# Interface chemistry of a nanobody against a PqqD family peptide chaperone

A site built from β-strands and neighbouring helices poses two chemical problems at once. Exposed backbone groups need hydrogen-bond partners in the correct geometry, while nonpolar side chains need covering without stranding the polar and charged groups among them. Here that site belongs to the HPr-rel-A system PqqD family peptide chaperone from Zoogloeaceae, and the binder is a 123-residue nanobody (VHH).

Target sequence: MNGPSAPQPHLLEAVWEDGAALYDRRSGDTHLLDTFTLAVLHAARAVGADPAAIHARLADSGNPQEYELSRIESALDQLMAAHLL

Starting nanobody: QVQLVETGGGLVQAGGSLRLSCVASGGTSSILIMGWFRQAPGKERDFVAGIFLKIGETYYQDSVKGRFTISRDNAKNTVYLQMNSLKPEDTAVYYCKATLRGRGSLSKGEDVWGRGTLVTVSS

Here is the predicted structure of the unmutated complex.
Amino acid sequence: MNGPSAPQPHLLEAVWEDGAALYDRRSGDTHLLDTFTLAVLHAARAVGADPAAIHARLADSGNPQEYELSRIESALDQLMAAHLL
Amino acid sequence: QVQLVETGGGLVQAGGSLRLSCVASGGTSSILIMGWFRQAPGKERDFVAGIFLKIGETYYQDSVKGRFTISRDNAKNTVYLQMNSLKPEDTAVYYCKATLRGRGSLSKGEDVWGRGTLVTVSS
Repeated sequence: MNGPSAPQPHLLEAVWEDGAALYDRRSGDTHLLDTFTLAVLHAARAVGADPAAIHARLADSGNPQEYELSRIESALDQLMAAHLL
Repeated sequence: QVQLVETGGGLVQAGGSLRLSCVASGGTSSILIMGWFRQAPGKERDFVAGIFLKIGETYYQDSVKGRFTISRDNAKNTVYLQMNSLKPEDTAVYYCKATLRGRGSLSKGEDVWGRGTLVTVSS
């Protein structure tokens, strides 16, 4: 199911100009993300892990052609494998 | 290789204060985040506080928010944990952790741990 995901209160997020860190309070792991992957994560939380819906959301936010569908799909696969979605 | 040394632990009465220090050495330019974790007897290691060194942004476990403050001194490669209004449940070995730079669009940061410093809060 690709609907909006529930909040993840166990993840603490720090964001800087060119990346982010997510700390998982349950596992103790820290995940380091670039700005593109962070944008995909935030979009997936809002609209679900659906590449087309994510693409539409990111295009509406003023970054239309930087977010190719195949790149979004790759970021989603990585995020799901890391259990961040 | 990055190494971390904690100091400042000890015995304190409830309501008291302690300041922990963590000095980093070796390859410190690769450190993105430093933080404190604690392990009480019979419990798993649990997050306390963290700081992103480049911008100074801080994070706290809810149970310590308002009582503990993490800070940094970049010139000394040191982070501090100021612990105020201490309670017996704060008794634990406190560990410093550093998370090193990763590569790629998504990576798990490499963690380095200190040996720990014991904090005992008497009732």

Numbering is sequential along each chain and follows no antibody scheme. All structures and binding outcomes are computed predictions, with no experimental measurements behind them.

In the starting model, the nanobody's CDR3 runs along target residues Gly28 to Asp34 and reaches the helices bearing Thr37, Gln78 and Leu79. CDR2 and the framework cover target Leu12, Ala14, Trp16 and Tyr23. Each variant is made from, and compared with, the parent sequence, meaning the best design up to that point. Mutations always refer to the nanobody.

## The CDR3 strand and the CDR2 face

Variant F52L/S107G, assessed against the target, shows a predicted loss in affinity. In the parent, CDR2 Phe52 rests against target Trp16, and CDR3 Ser107 pairs its backbone with that of target Leu32. The variant has no reliable bound model. A smaller nonpolar surface at 52 or a more flexible strand at 107 could be responsible.

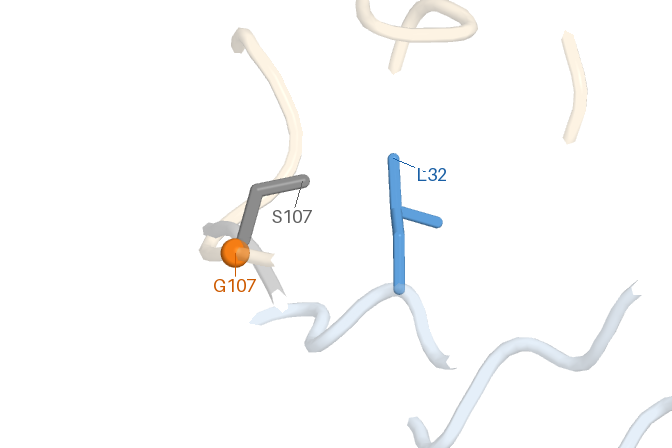
The S107G site beside target Leu32, with the old side chain gray, the new one orange and target residues blue, as in all close-ups. In every panel, a dashed line is a polar contact in that particular model; the discussion ignores those that don't recur across predictions.

For the R101H/S107D variant, predicted binding deteriorates. The parent's Arg101, in CDR3, only grazes target Leu32, whereas its Ser107 is hydrogen-bonded to that residue's backbone. No dependable complex emerges. Placing a carboxylate beside a leucine may be costly, although the histidine cannot be excluded as a cause.

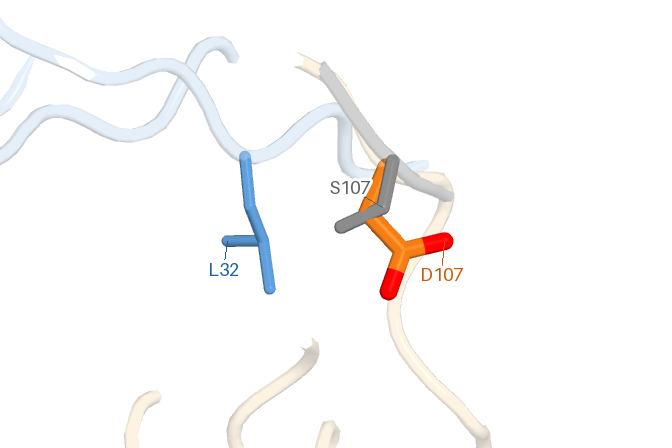
The S107D mutation with target Leu32.

With E57S/S105G, predicted affinity is diminished versus the parent sequence. CDR2 Glu57 lies at the fringe of target Glu13 to Val15. CDR3 Ser105 is more engaged, hydrogen-bonding to target Asp34 and Thr37 through its backbone and also to Gln78. The variant's placement is uncertain, perhaps because glycine loosens this part of the loop.

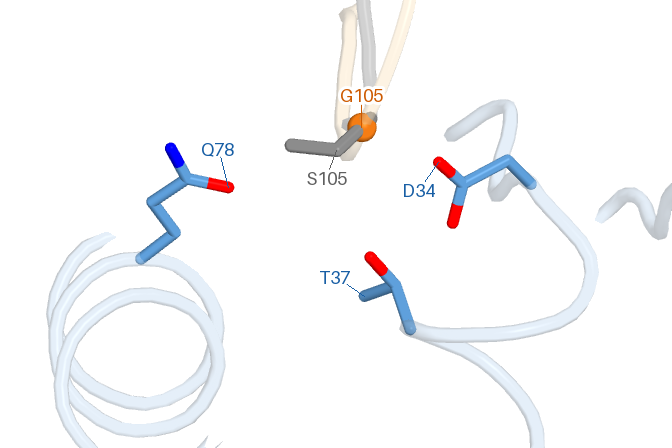
The S105G mutation with target Asp34, Thr37 and Gln78.

Variant F52I/L106E gives a computed loss in affinity. It removes the nanobody ring that meets target Trp16, along with the CDR3 leucine that nestles among target Leu33, Gln78 and Leu79. No convincing pose is found. Burying glutamate in this largely nonpolar pocket is a plausible penalty, though the two mutations are not separated.

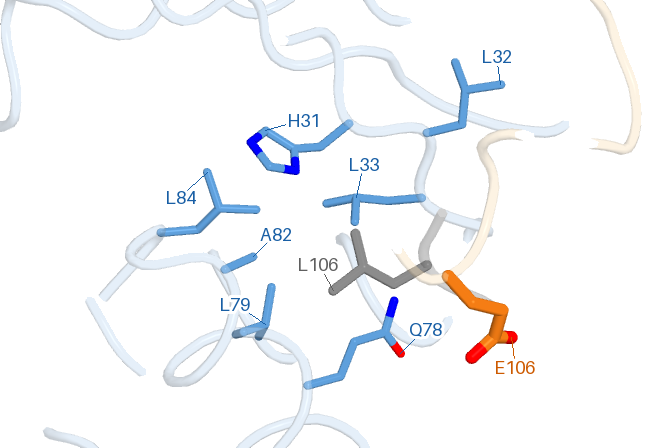
The L106E mutation with target Leu33, Gln78, Leu79 and their neighbours.

For K108F/G109M, modelled binding weakens. The parent's Lys108 forms a salt bridge with target Asp29, and its Gly109 pairs with the backbone of target Thr30. The variant cannot be placed with confidence. Phenylalanine cannot form the ion pair, and two bulky side chains may crowd the closely paired strands.

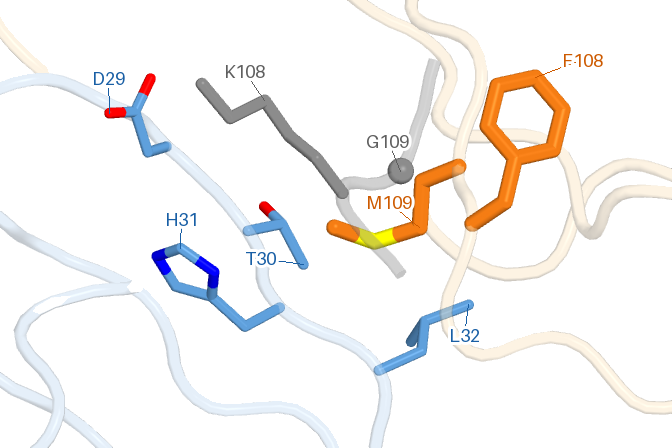
The K108F and G109M mutations along target Asp29 to Leu32.

## The flanks of CDR3 and the patch around target Leu12

With I55P/K97R, predicted affinity is roughly retained. At the base of CDR3, Lys97 bonds to the backbone of target Gly28, while its arginine replacement bonds to target Thr30. CDR2 residue 55 shifts from brushing target Val15 to brushing Trp16. Nanobody Phe52 gains target Ala21, but Tyr59 loses its packing on target Leu12 and its bonds to the Glu13 and Ala14 backbone. These changes may offset one another, and the parent is kept.

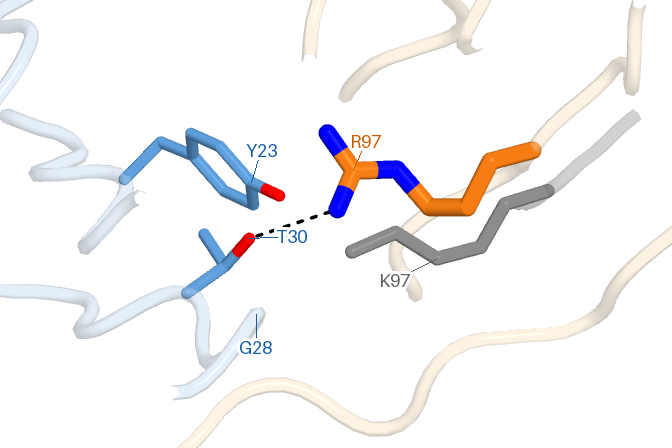
The K97R mutation with target Tyr23, Gly28 and Thr30.

Variant R101S/S105P shows a predicted gain in affinity. Pro105 keeps the backbone bonds to target Asp34 and Thr37 but gives up the bond to Gln78. Ser101 remains peripheral to target Leu32, and nanobody Lys54 now leans on target Trp16. Proline may hold the loop in its bound shape, or removing the arginine may help. Both mutations are carried forward.

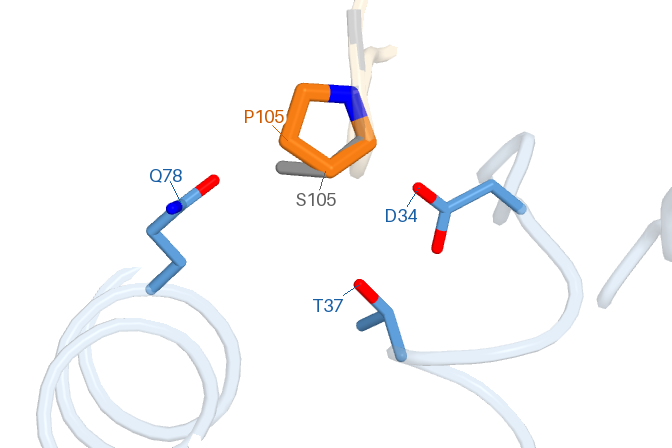
The S105P mutation with target Asp34, Thr37 and Gln78.

For the I33V/Y59G variant, binding is predicted to deteriorate. CDR2 Tyr59 covers target Leu12 in the parent, whereas glycine scarcely reaches it. In CDR1, shortening Ile33 leaves a faint contact with target Thr30 and removes the one with Ala21. Both mutations take away nonpolar surface, the lost ring being the likelier cost.

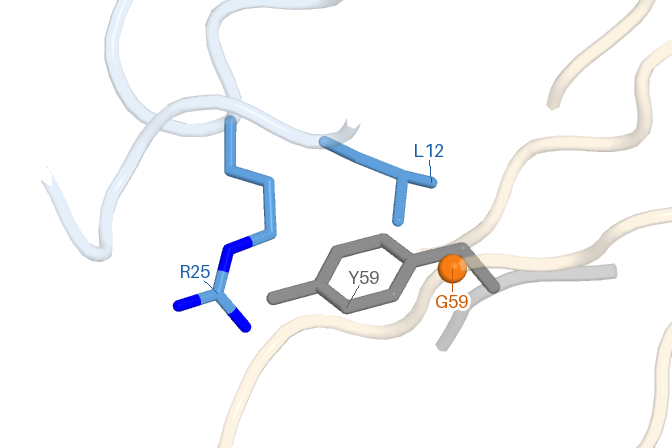
The Y59G mutation with target Leu12 and Arg25.

With S101Y/G102Q, computed affinity is about the same as the parent's. Both CDR3 positions only skim target Leu32, before and after, so the larger side chains apparently find little to bind. Nanobody Lys108 gains contact with target His31, while Gly109 loses its backbone bond to target Thr30. Neither mutation is kept.

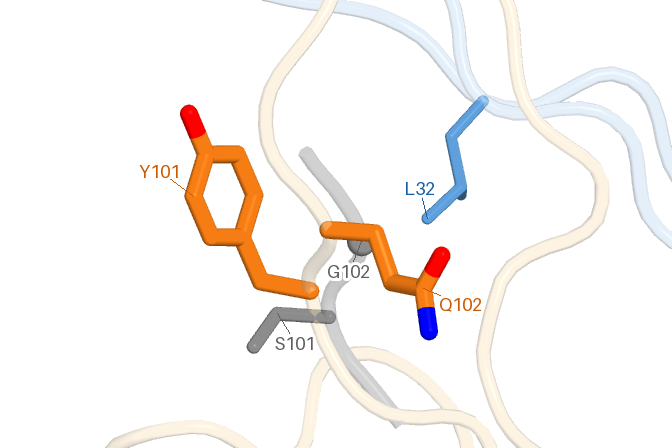
The S101Y and G102Q mutations near target Leu32.

Variant Y59K/T99H suffers a large predicted loss in affinity. The parent's Tyr59 lies on target Leu12, and its CDR3 Thr99 on target Thr30, but the variant has no trustworthy pose. A charged lysine is probably a poor cover for leucine, and histidine may not fit the space threonine occupies.

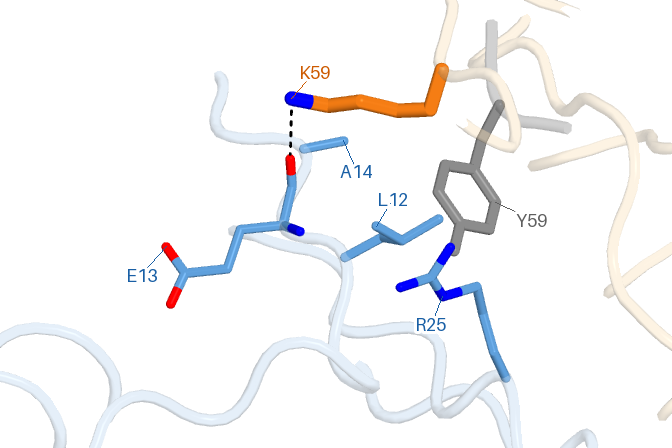
The Y59K mutation with target Leu12, Glu13, Ala14 and Arg25.

For S101K/P105S, predicted binding declines. Ser105 recovers the hydrogen bond to target Gln78 and keeps those to Asp34 and Thr37, while Lys101 stays marginal to target Leu32. Restoring a hydrogen bond therefore does not ensure a better design. The result fits a benefit from proline's rigidity, but also a penalty for returning positive charge to 101.

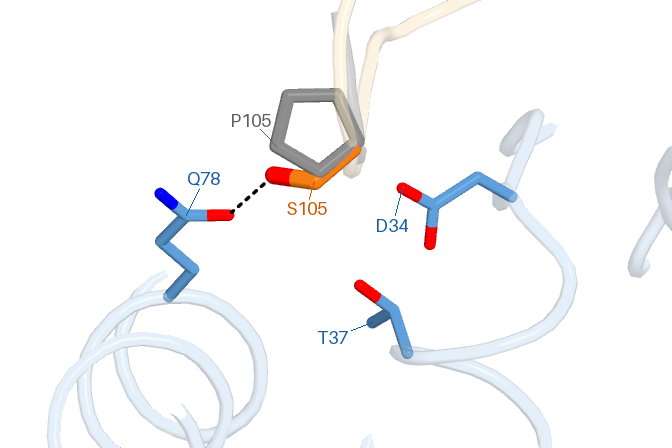
The P105S mutation with target Asp34, Thr37 and Gln78.

## CDR3 from target Asp29 to the helices

With K97R/K108L, predicted affinity improves over the parent sequence. Arg97 keeps lysine's bond to the backbone of target Gly28. Leu108 still lies against target Asp29, without the salt bridge, and nanobody Phe52 gains contact with target Ala21. An exposed ion pair can be worth little once the cost of shedding water is paid. The earlier neutral variant containing K97R hints that leucine contributes, but does not isolate it. Both mutations enter the parent.

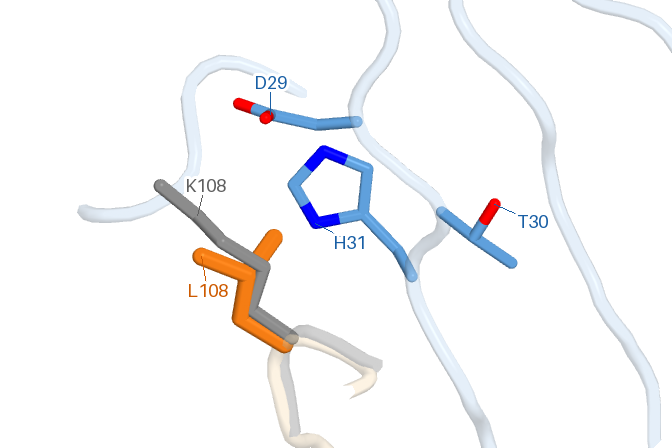
The K108L mutation with target Asp29, Thr30 and His31.

Variant S107P/L108I gives a large computed loss in affinity. It alters the nanobody residues that pair with target Leu32 and rest on target Asp29, and no credible complex results. Proline lacks the amide hydrogen used in strand pairing, which makes it the stronger suspect, though isoleucine's branching may also matter.

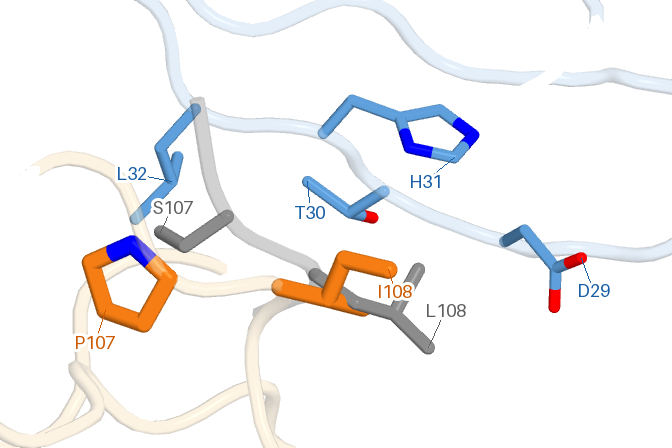
The S107P and L108I mutations along target Asp29 to Leu32.

For the T99S/P105L variant, modelled binding deteriorates sharply. The parent's Thr99 contacts target Thr30, and its Pro105 bonds through the backbone to target Asp34 and Thr37. The variant's bound geometry is unresolved. Serine lacks a methyl group that may matter for packing, while leucine adds bulk and releases proline's constraint.

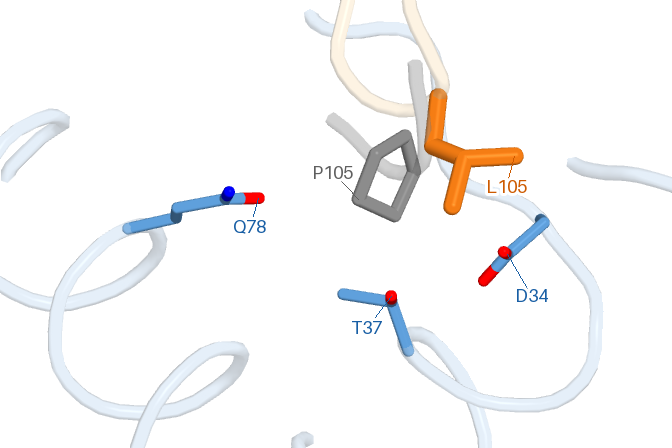
The P105L mutation with target Asp34, Thr37 and Gln78.

With I55V/L106I, predicted affinity is greatly diminished. Yet Val55 still meets target Trp16, as Ile55 does in this parent, and Ile106 still sits among target Leu33, Gln78 and Leu79. Nanobody Tyr59 even gains contact with target Tyr23. The contacts do not explain the loss, although the pocket may be sensitive to side-chain shape.

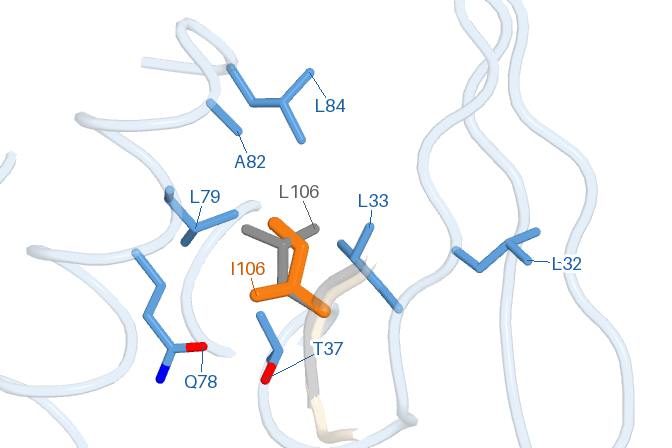
The L106I mutation with target Leu33, Gln78, Leu79 and their neighbours.

## The surfaces around target Leu12 and Leu32

Variant Y59R/S107P shows a large predicted loss in affinity. It replaces the nanobody ring over target Leu12 with a charged side chain and puts proline where the backbone pairs with target Leu32. No pose is well supported. Both changes resemble earlier unfavorable ones, and either might suffice.

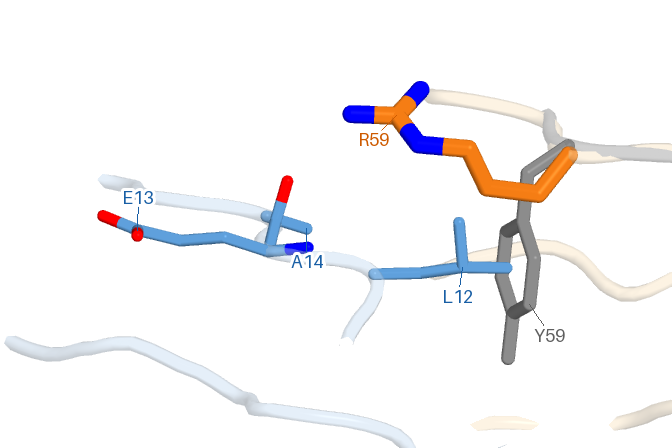
The Y59R mutation with target Leu12, Glu13 and Ala14, the variant being laid onto the parent's pose.

For L32V/Y59F, binding is predicted to improve. In CDR1, Val32 preserves the contact with the target's own Leu32. Phe59 keeps target Leu12 and extends to Tyr23. Nanobody Ile33 and Phe52 also gain target Tyr23, and Ile55 gains Ala14, while Phe37 leaves Tyr23 and Lys54 loses a salt bridge to target Asp18. Removing the hydroxyl may let the nonpolar cluster settle more closely, though valine could share the credit. Both mutations are carried forward.

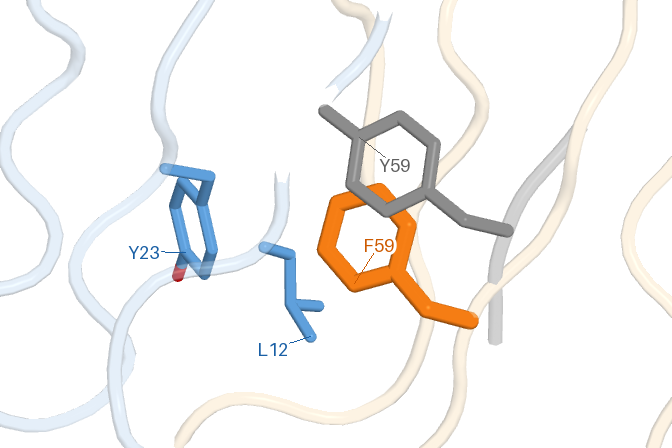
The Y59F mutation with target Leu12 and Tyr23.

With G102M/S107V, computed affinity is essentially retained. Val107 preserves the backbone pairing with target Leu32 and adds packing against it, consistent with valine's preference for strands. Met102 is as peripheral to that leucine as glycine is. The added contact brings no clear benefit, and the parent stands.

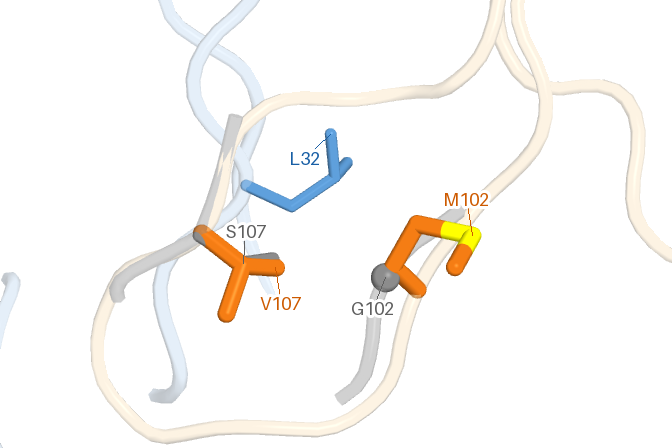
The G102M and S107V mutations beside target Leu32.

Variant L100P/S107V gives a large predicted loss in affinity. The parent's Leu100 hardly contacts target Leu32, with which its Ser107 pairs, yet the variant has no reliable bound model. Since Val107 is tolerated alongside Met102, Pro100 is the likely cause, presumably by distorting CDR3.

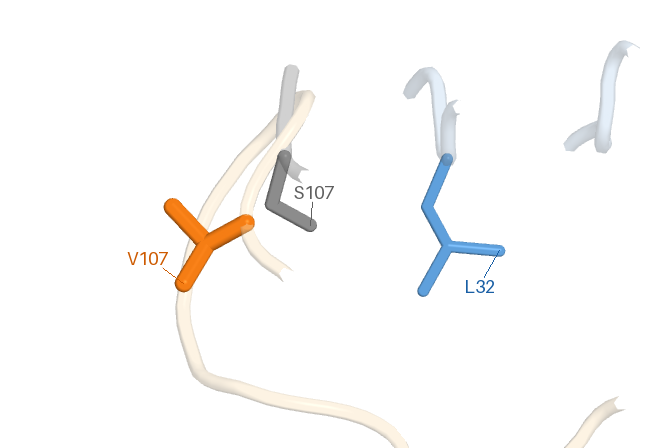
The S107V mutation beside target Leu32.

## The assembled interface

The best design overall is the L32V/Y59F variant, which also carries K97R, R101S, S105P and K108L. It is predicted to bind far better than the starting nanobody, and its interface is modelled with confidence.

Final nanobody: QVQLVETGGGLVQAGGSLRLSCVASGGTSSIVIMGWFRQAPGKERDFVAGIFLKIGETFYQDSVKGRFTISRDNAKNTVYLQMNSLKPEDTAVYYCRATLSGRGPLSLGEDVWGRGTLVTVSS

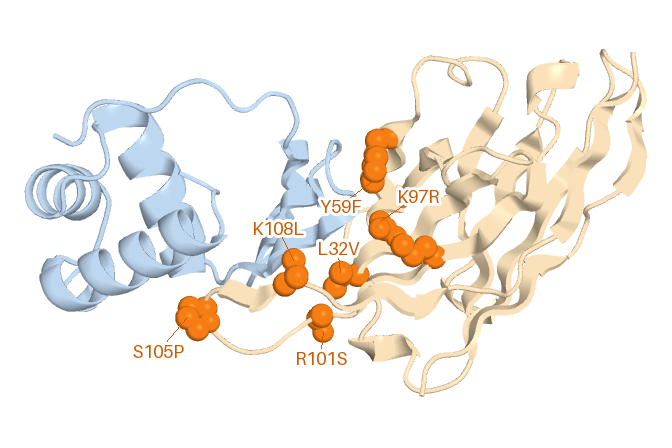
The whole final complex, with the target pale blue, the nanobody pale orange and side chains that differ from the start as orange spheres.

## What this target asks of a binder

Because the mutations come in pairs, preferences at single positions remain inferences. The predictions favor a CDR3 whose backbone pairs with the target: nanobody Pro105 with Asp34, Ser107 with Leu32 and Gly109 with Thr30. Serine or valine suits 107. Leucine is preferred at 106, in the pocket of target Leu33, Gln78 and Leu79, and serves at 108 without a salt bridge. Nearby, the favored design has Thr99 against target Thr30 and Arg97 bonded to the backbone of target Gly28.

The predictions also favor aromatic rings at nanobody positions 52 and 59, both phenylalanine in the final design, covering target Leu12 and Tyr23. Nanobody Val32, Ile33 and Ile55 extend the nonpolar contact, and Lys54 rests on target Trp16. Enlarging nanobody residues 101 and 102 offers no evident gain.

The models argue against proline at nanobody positions 100 and 107, glycine or aspartate at 107, positive charge or glycine at 59, and extra bulk at 109. Even conservative changes at 52, 99 and 106 appear only in variants with weaker predicted binding.